Biochemist: The target is a SnoaL-like domain-containing protein from Actinomycetota, and the site mixes aromatic and aliphatic side chains with several glutamates. How does a nanobody cover the greasy parts without leaving those charges stranded away from water?

The target sequence is: MTSPTSATELHTTVETYWSSAESRDWTGFAATLAEDVVYDLPQTRERIRGKEAYVRFNKEYPGDWHLRIQRIVADSDQAVTWIHFTVGLEEMYAVTFFTADEEGRITAITDFWPEAYEPPAGREHLVERY

The starting nanobody is: QVQLQESGGGLVQPGGSLRLSCAASGSISSSYSMGWYRQAPGKQREPVAISLPLGRTKYAEPVKGRFTISRDNAQNKVYLQMNSLKPEDTAVYYCWLFRILDFIESWGQGTQVTVSS

The predicted pose of the binder on its target:
Amino acid sequence: MTSPTSATELHTTVETYWSSAESRDWTGFAATLAEDVVYDLPQTRERIRGKEAYVRFNKEYPGDWHLRIQRIVADSDQAVTWIHFTVGLEEMYAVTFFTADEEGRITAITDFWPEAYEPPAGREHLVERY
Amino acid sequence: QVQLQESGGGLVQPGGSLRLSCAASGSISSSYSMGWYRQAPGKQREPVAISLPLGRTKYAEPVKGRFTISRDNAQNKVYLQMNSLKPEDTAVYYCWLFRILDFIESWGQGTQVTVSS
């Protein structure tokens, strides 16, 4: 059974990861990562290896973007987060999976940025649309 | 990569209307968000209206009901119809293009809109 302290520790780490990005605290952001962290973006089939390269990837992201954490689910070595991301009036959600090592540093990140689309015709009787 | 050029600004009396146009050069698809920001003197640039990739539109609260954004993908243009103009709408209006996953943000040069009696 995973210790509540271990799950709490990773929860705090991914919270720090996102809050550091929001504040552009790239030192705090980097401190959450293992040196050999691997970032995967399956939607584009791209991968980044290494802490310095991944920090640079985030530093170079353009625009006056902001994010808020919607949800964190964590155990001792894995977490998933759901964030709300904005640039002006543009908004999107991301779902991000994290794996951590025994020192609590993030070693793997898999990132999904689902795009909104208009719902299909023919199922209006089954759903609310908002 | 994509260059944006605005037109249609000018001087108008309160209550009047203007239509801004933004022409994009290069390849533009419906997968990009396009829209308008504005910057009044001494103020930060603020969003006005956006046309999202799949046709949904959003407006900043001060312009809702008065401004309408539209796109013509065949001509690679986005438009901002501005009705019931107020002095507080006076600003430089910038065309804006953005795609989250592509790390692409482009700005036009701006077009001045002045609302005064």
């Amino acid at each position: 059974m995973t210790s509540p302290t271990s799950a709490t520790e990773l929860h705090t780490t991914v919270e720090t990861y996102w809050s550091s990005a929001e504040s552009r605290d790239w030192t705090g952001f980097a401190a959450t990562l293992a040196e050999d962290v691997v970032y995967d973006l399956p939607q584009t089939r791209e991968r980044i290896r290494g802490k310095e390269a991944y920090v640079r990837f985030n530093k170079e992201y353009p625009g006056d973007w902001h994010l808020r954490i919607q949800r964190i689910v964590a155990d001792s070595d894995q977490a998933v987060t759901w964030i709300h991301f904005t640039v002006g009036l543009e908004e999107m959600y991301a779902v991000t999976f994290f794996t951590a090592d025994e020192e609590g540093r993030i070693t793997a990140i898999t990132d999904f940025w689902p795009e909104a689309y208009e719902p299909p015709a023919g199922r209006e009787h089954l759903v609310e649309r908002y | 990569q994509v260059q944006l050029q605005e037109s249609g600004g000018g001087l108008v009396q309160p209550g009047g209307s203007l239509r801004l146009s933004c022409a994009a050069s290069g390849s533009i698809s419906s997968s990009y968000s396009m829209g308008w920001y504005r910057q009044a003197p001494g103020k930060q640039r603020e969003p006005v209206a956006i046309s999202l990739p799949l046709g949904r539109t959003k407006y900043a609260e001060p312009v809702k009901g008065r401004f309408t954004i539209s796109r013509d993908n065949a001509q690679n243009k986005v438009y901002l119809q501005m009705n019931s103009l107020k002095p507080e709408d006076t600003a430089v209006y910038y065309c804006w293009l953005f795609r989250i996953l592509d790390f692409i943000e482009s700005w036009g040069q701006g077009t001045q809109v002045t609302v005064s009696s």

Structural biologist: Every structure and outcome here is a computational prediction, with no experimental measurement behind it. Numbering is sequential along each chain, with no antibody scheme. At the start, the binder's CDR3 loop lays hydrophobic side chains against target Phe57, Tyr61, Phe85 and Trp113, while basic residues in CDR2 and CDR3 pair with target glutamates. Each trial modifies the best design so far, which we call the reference.

Biochemist: What does Arg56Lys do in the binder's CDR2?

Structural biologist: It ranks about level with the start, which remains the reference. Arginine forms a salt bridge with target Glu118, whereas lysine finds no lasting partner. That bridge therefore seems to contribute little.

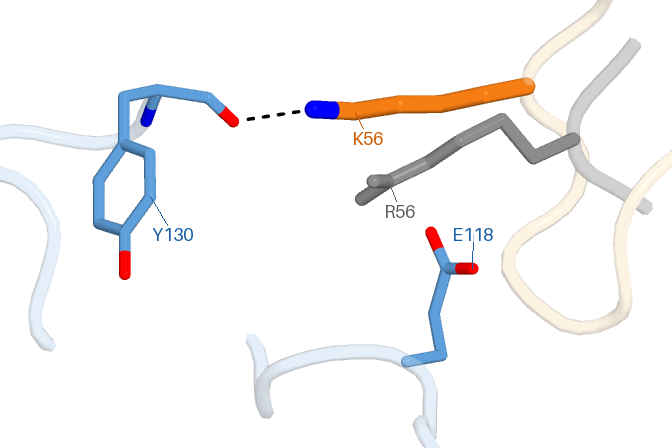
Arg56Lys beside target Glu118 and Tyr130, with the old side chain gray, the new one orange and target residues blue. Throughout, dashed lines are the polar contacts of just the one model drawn; the description keeps to bonds found in a majority of the models.

Biochemist: And Ser33Asn with Leu54Met?

Structural biologist: The pair scores below the reference and is dropped. Binder Ser33, in CDR1, hydrogen-bonds to target Glu90, and binder Leu54 rests against target Tyr117. The variant cannot be placed reliably on the target, so there are no new contacts to tell us which change matters.

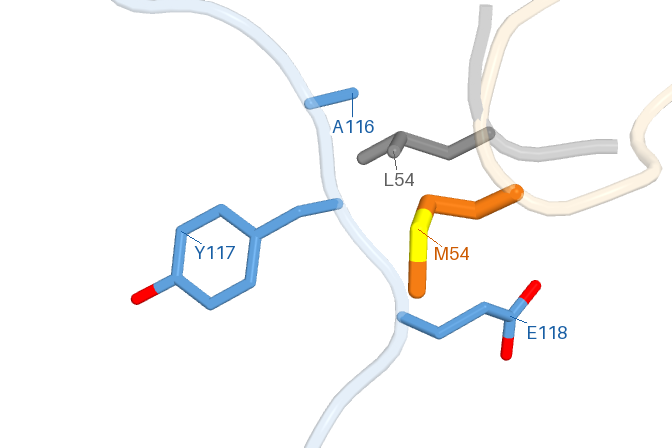
Leu54Met with target Ala116, Tyr117 and Glu118.

Biochemist: In CDR3, how about Phe98Tyr with Ile104Leu?

Structural biologist: Together they are predicted to stabilize the complex, and both enter the reference. The phenylalanine lies against target Tyr61 and Val87. Tyrosine keeps the Val87 contact, meets target Pro62 and hydrogen-bonds to its backbone. Either residue at binder position 104 only grazes that proline. A ring that also satisfies a backbone polar group is a plausible explanation, though this trial does not separate the changes.

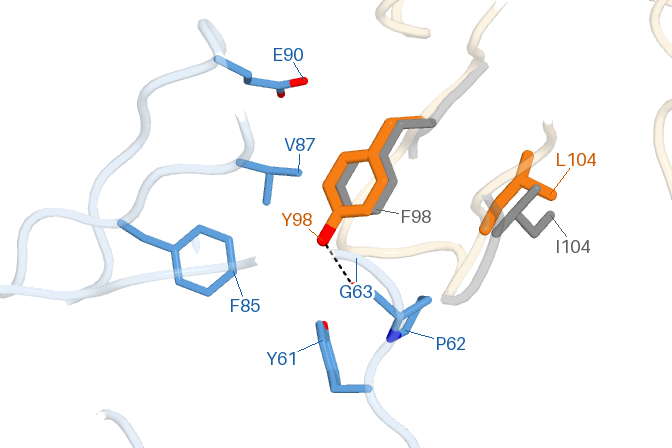
Phe98Tyr and Ile104Leu with target Tyr61, Pro62, Gly63, Phe85, Val87 and Glu90.

Biochemist: What happens with Leu101Arg and Phe103Gln?

Structural biologist: That design ranks far worse, so the reference stands. Binder Leu101 touches target Trp113 and Glu115; arginine gains a salt bridge to the glutamate but leaves the tryptophan. Binder Phe103 covers target Phe57, Glu60, Tyr61 and Pro62; glutamine loses Glu60 and offers the rest a polar amide. The new charge pair probably cannot repay the lost hydrophobic packing.

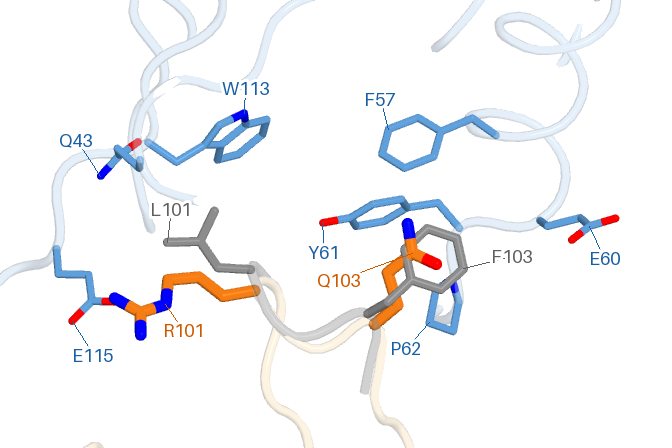
Leu101Arg and Phe103Gln with target Gln43, Phe57, Glu60, Tyr61, Pro62, Trp113 and Glu115.

Biochemist: And Tyr98Arg with Leu101Val?

Structural biologist: It scores far below the reference and is discarded. The changes remove the binder tyrosine that bonds to target Pro62 and shorten the leucine beside target Trp113. Either could hurt, but no trustworthy arrangement of the complex emerges to show how.

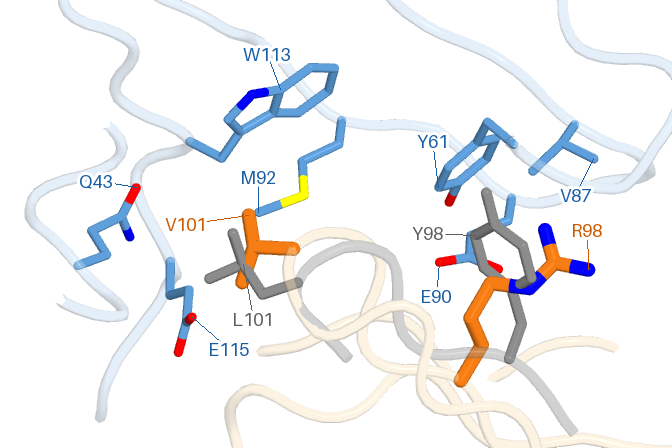
Tyr98Arg and Leu101Val with target Gln43, Tyr61, Val87, Glu90, Met92, Trp113 and Glu115.

Biochemist: How do Ile50Leu and Phe103Val fare?

Structural biologist: They rank far worse, and neither is kept. Binder Ile50, in CDR2, sits against target Leu89 and Glu90, and binder Phe103 spans the patch around target Phe57 and Tyr61. The new geometry is uncertain. Both replacements are hydrophobic, which suggests that shape or size matters at one or both positions.

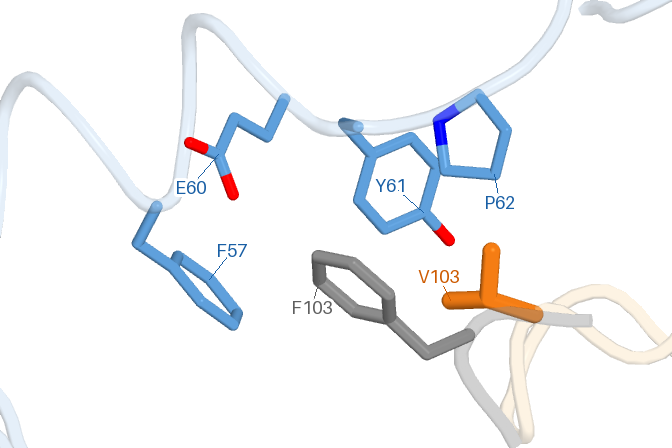
Phe103Val with target Phe57, Glu60, Tyr61 and Pro62.

Biochemist: What about Ile100Leu with Glu105Trp?

Structural biologist: The combination is predicted to destabilize the complex and is set aside. Leucine preserves the isoleucine's backbone hydrogen bond to target Tyr61 and its contacts with target Phe85, Met92 and Trp113, but stops packing against Tyr61. Tryptophan covers target Pro62, Gly63 and Val87, giving up the glutamate's hydrogen bond to the Gly63 backbone. Nearby, binder Tyr98 switches its hydrogen bond from target Pro62 to Tyr61, and binder Trp96 loses target Val87. The bulky ring may be displacing its neighbours.

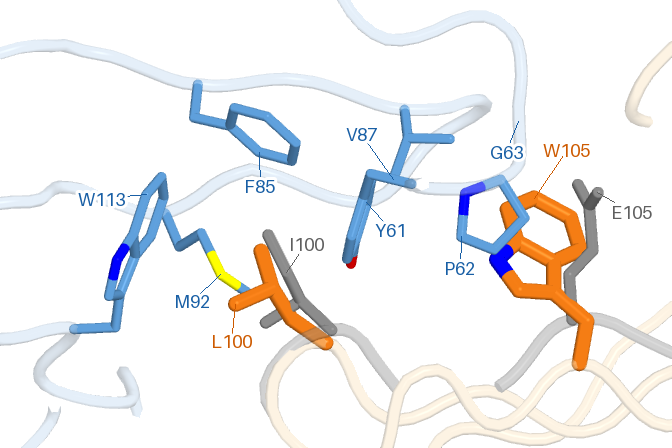
Ile100Leu and Glu105Trp with target Tyr61, Pro62, Gly63, Phe85, Val87, Met92 and Trp113.

Biochemist: Back in CDR2, what comes of Leu54Gly with Tyr59His?

Structural biologist: This design scores above the reference and replaces it. Glycine gives up the leucine's contact with target Tyr117 and merely brushes target Glu118. Binder position 59 hardly reaches target Leu89 before or after, and binder Lys58 loses its contact there. These contacts do not explain the gain. Glycine might let the loop relax, but neither change can be credited alone.

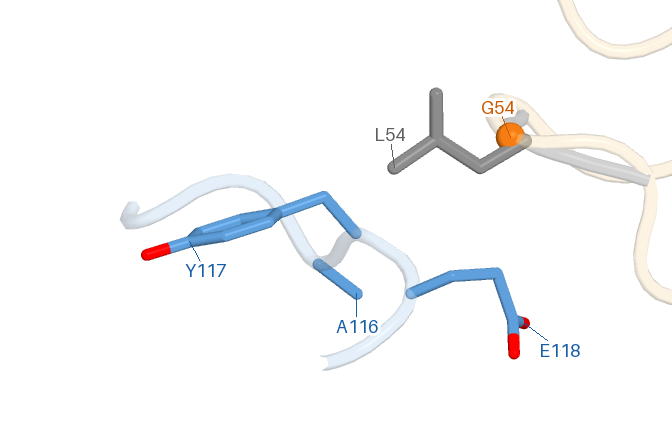
Leu54Gly with target Ala116, Tyr117 and Glu118.

Biochemist: And Gly54His at that same position?

Structural biologist: The ranking is essentially unchanged, so glycine stays. Histidine restores packing against target Tyr117 to no evident benefit, suggesting that this contact is dispensable.

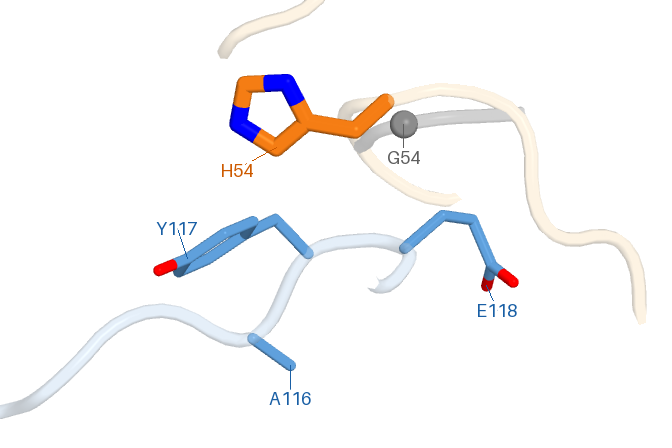
Gly54His with target Ala116, Tyr117 and Glu118.

Biochemist: What do Pro53Asp and Leu101Val do?

Structural biologist: They rank worse and are not carried forward. Binder Pro53 has no persistent contact in this reference, and aspartate only skims target Ala116. Valine still reaches target Trp113 but loses the leucine's contact with target Glu115. The cost could come from shorter reach, from added negative charge near an acidic loop, or from losing proline's rigidity.

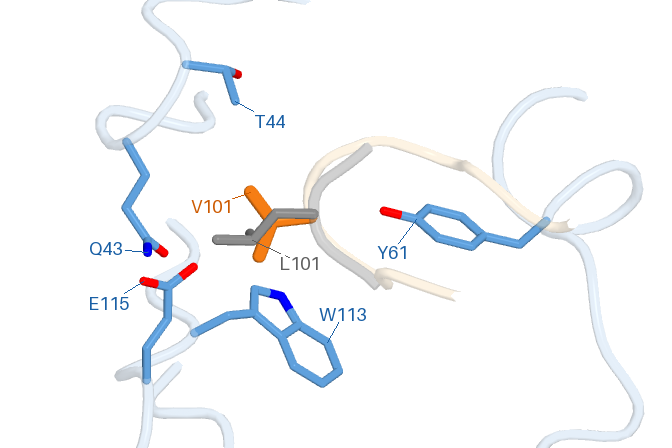
Leu101Val with target Gln43, Thr44, Tyr61, Trp113 and Glu115.

Biochemist: How about Phe103Trp with Glu105Phe?

Structural biologist: They are predicted to destabilize the complex greatly, and the reference holds. Tryptophan touches the same target residues as binder Phe103. At binder position 105, phenylalanine stays against target Pro62 but loses the hydrogen bond to target Gly63. Once more, binder Tyr98 loses its bond to target Pro62 and binder Trp96 leaves target Val87. Both trials with an aromatic at 105 show this rearrangement, hinting at crowding, although each includes a second change.

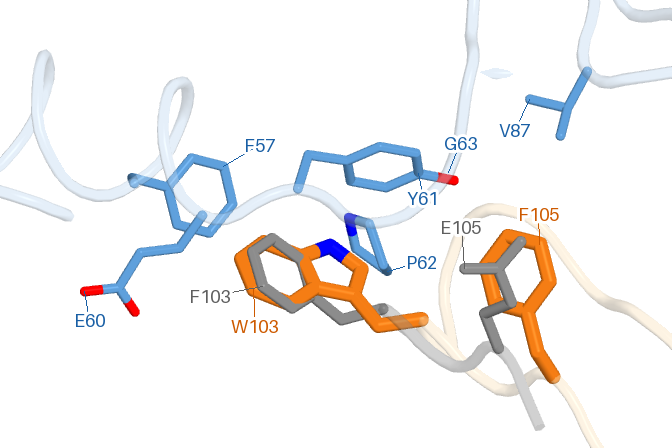
Phe103Trp and Glu105Phe with target Phe57, Glu60, Tyr61, Pro62, Gly63 and Val87.

Biochemist: And Trp96Thr with Ile100Gly?

Structural biologist: That variant scores far below the reference and is dropped. Binder Trp96 leans on target Val87, while binder Ile100 nestles among target Tyr61, Phe85, Met92 and Trp113. The variant has no dependable bound model, but stripping away so much nonpolar surface probably leaves that cluster uncovered and CDR3 floppier.

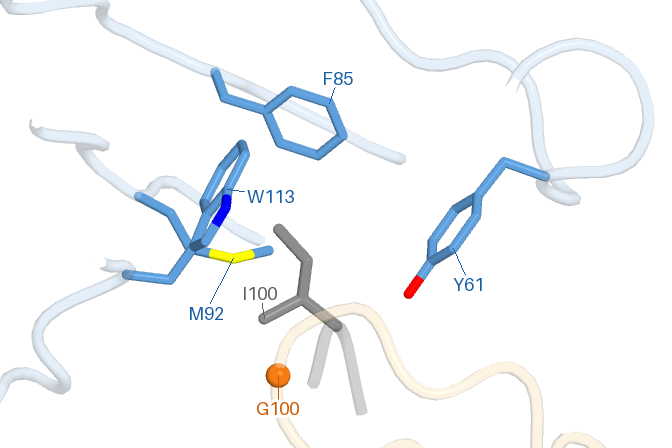
Ile100Gly with target Tyr61, Phe85, Met92 and Trp113.

Biochemist: What does Leu52Ala do in CDR2?

Structural biologist: It ranks better and becomes the reference. Leucine presses against target Glu90, which alanine scarcely reaches. Meanwhile, binder Ser33 gains packing against that glutamate, binder Pro53 against target Ala116, and binder Tyr98 against target Met92. Trimming a greasy side chain beside a carboxylate apparently lets the surrounding loops settle closer.

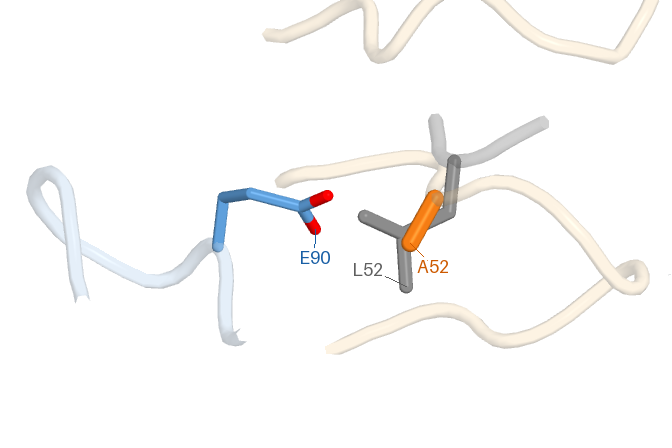
Leu52Ala with target Glu90.

Biochemist: And Tyr98Val?

Structural biologist: It is predicted to destabilize the complex, so tyrosine stays. Valine touches target Glu90 but loses the hydrogen bond to target Pro62 and the packing against target Pro62, Val87 and Met92. Binder Ile100 picks up contacts, including target Val87, without making up the difference. This single change supports a role for tyrosine's reach and hydroxyl, though it cannot distinguish between them.

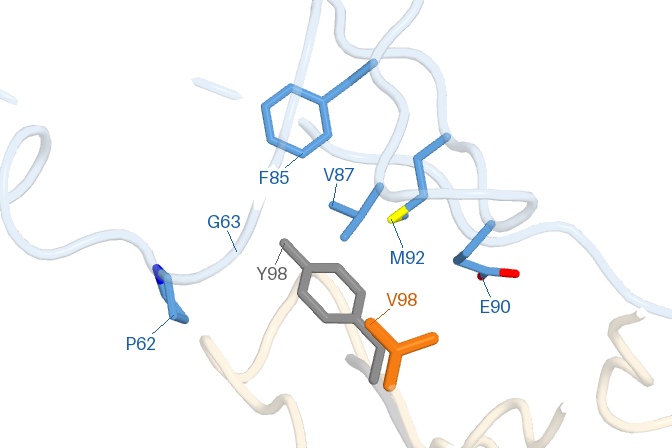
Tyr98Val with target Pro62, Gly63, Phe85, Val87, Glu90 and Met92.

Biochemist: What about Pro53Asn with Arg99Leu?

Structural biologist: The pair scores below the reference and is not adopted. Binder Pro53 now rests on target Ala116, whereas asparagine makes only glancing contact with target Glu115 and Ala116. Binder Arg99 forms a salt bridge with Glu115, and leucine finds no stable partner. Binder Leu101 also loses that glutamate, so a looser hold on this target loop is the likely cause.

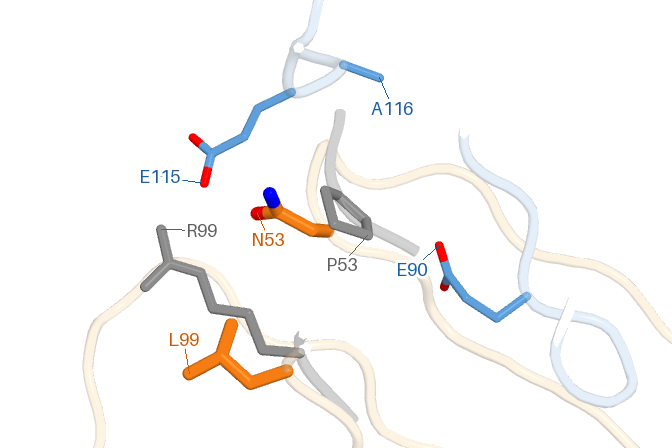
Pro53Asn and Arg99Leu with target Glu90, Glu115 and Ala116.

Biochemist: Which design comes out best overall?

Structural biologist: The one carrying Leu52Ala, Leu54Gly, Tyr59His, Phe98Tyr and Ile104Leu. It ranks far better than the start, and its interface is predicted with confidence.

Its sequence is: QVQLQESGGGLVQPGGSLRLSCAASGSISSSYSMGWYRQAPGKQREPVAISAPGGRTKHAEPVKGRFTISRDNAQNKVYLQMNSLKPEDTAVYYCWLYRILDFLESWGQGTQVTVSS

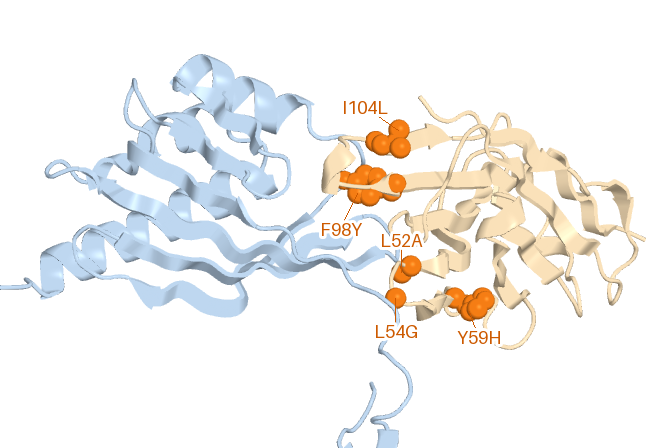
The whole final complex, with the target pale blue, the binder pale orange and side chains that differ from the start as orange spheres.

Biochemist: So what does this target want from a binder?

Structural biologist: The predictions favor a closely fitted hydrophobic CDR3: isoleucine at 100 among target Tyr61, Phe85, Met92 and Trp113, leucine at 101 beside Trp113, phenylalanine at 103 over target Phe57 and Pro62, and tryptophan at 96 on target Val87. Binder Tyr98 and Glu105 add hydrogen bonds to the target backbone. Around that core, binder Ser33, Lys58 and Arg99 meet target Glu90, Glu91 and Glu115 respectively, and binder Ile50 covers target Leu89.

They also favor a small residue at binder position 52, while 54 and 56 tolerate some variation. They disfavor shrinking the core side chains or swapping them for charged or amide groups, putting an aromatic at 105, and removing the charge at 99. The preferences at 52 and 98 rest on single changes; the others come from paired changes or modelled contacts alone and are less certain.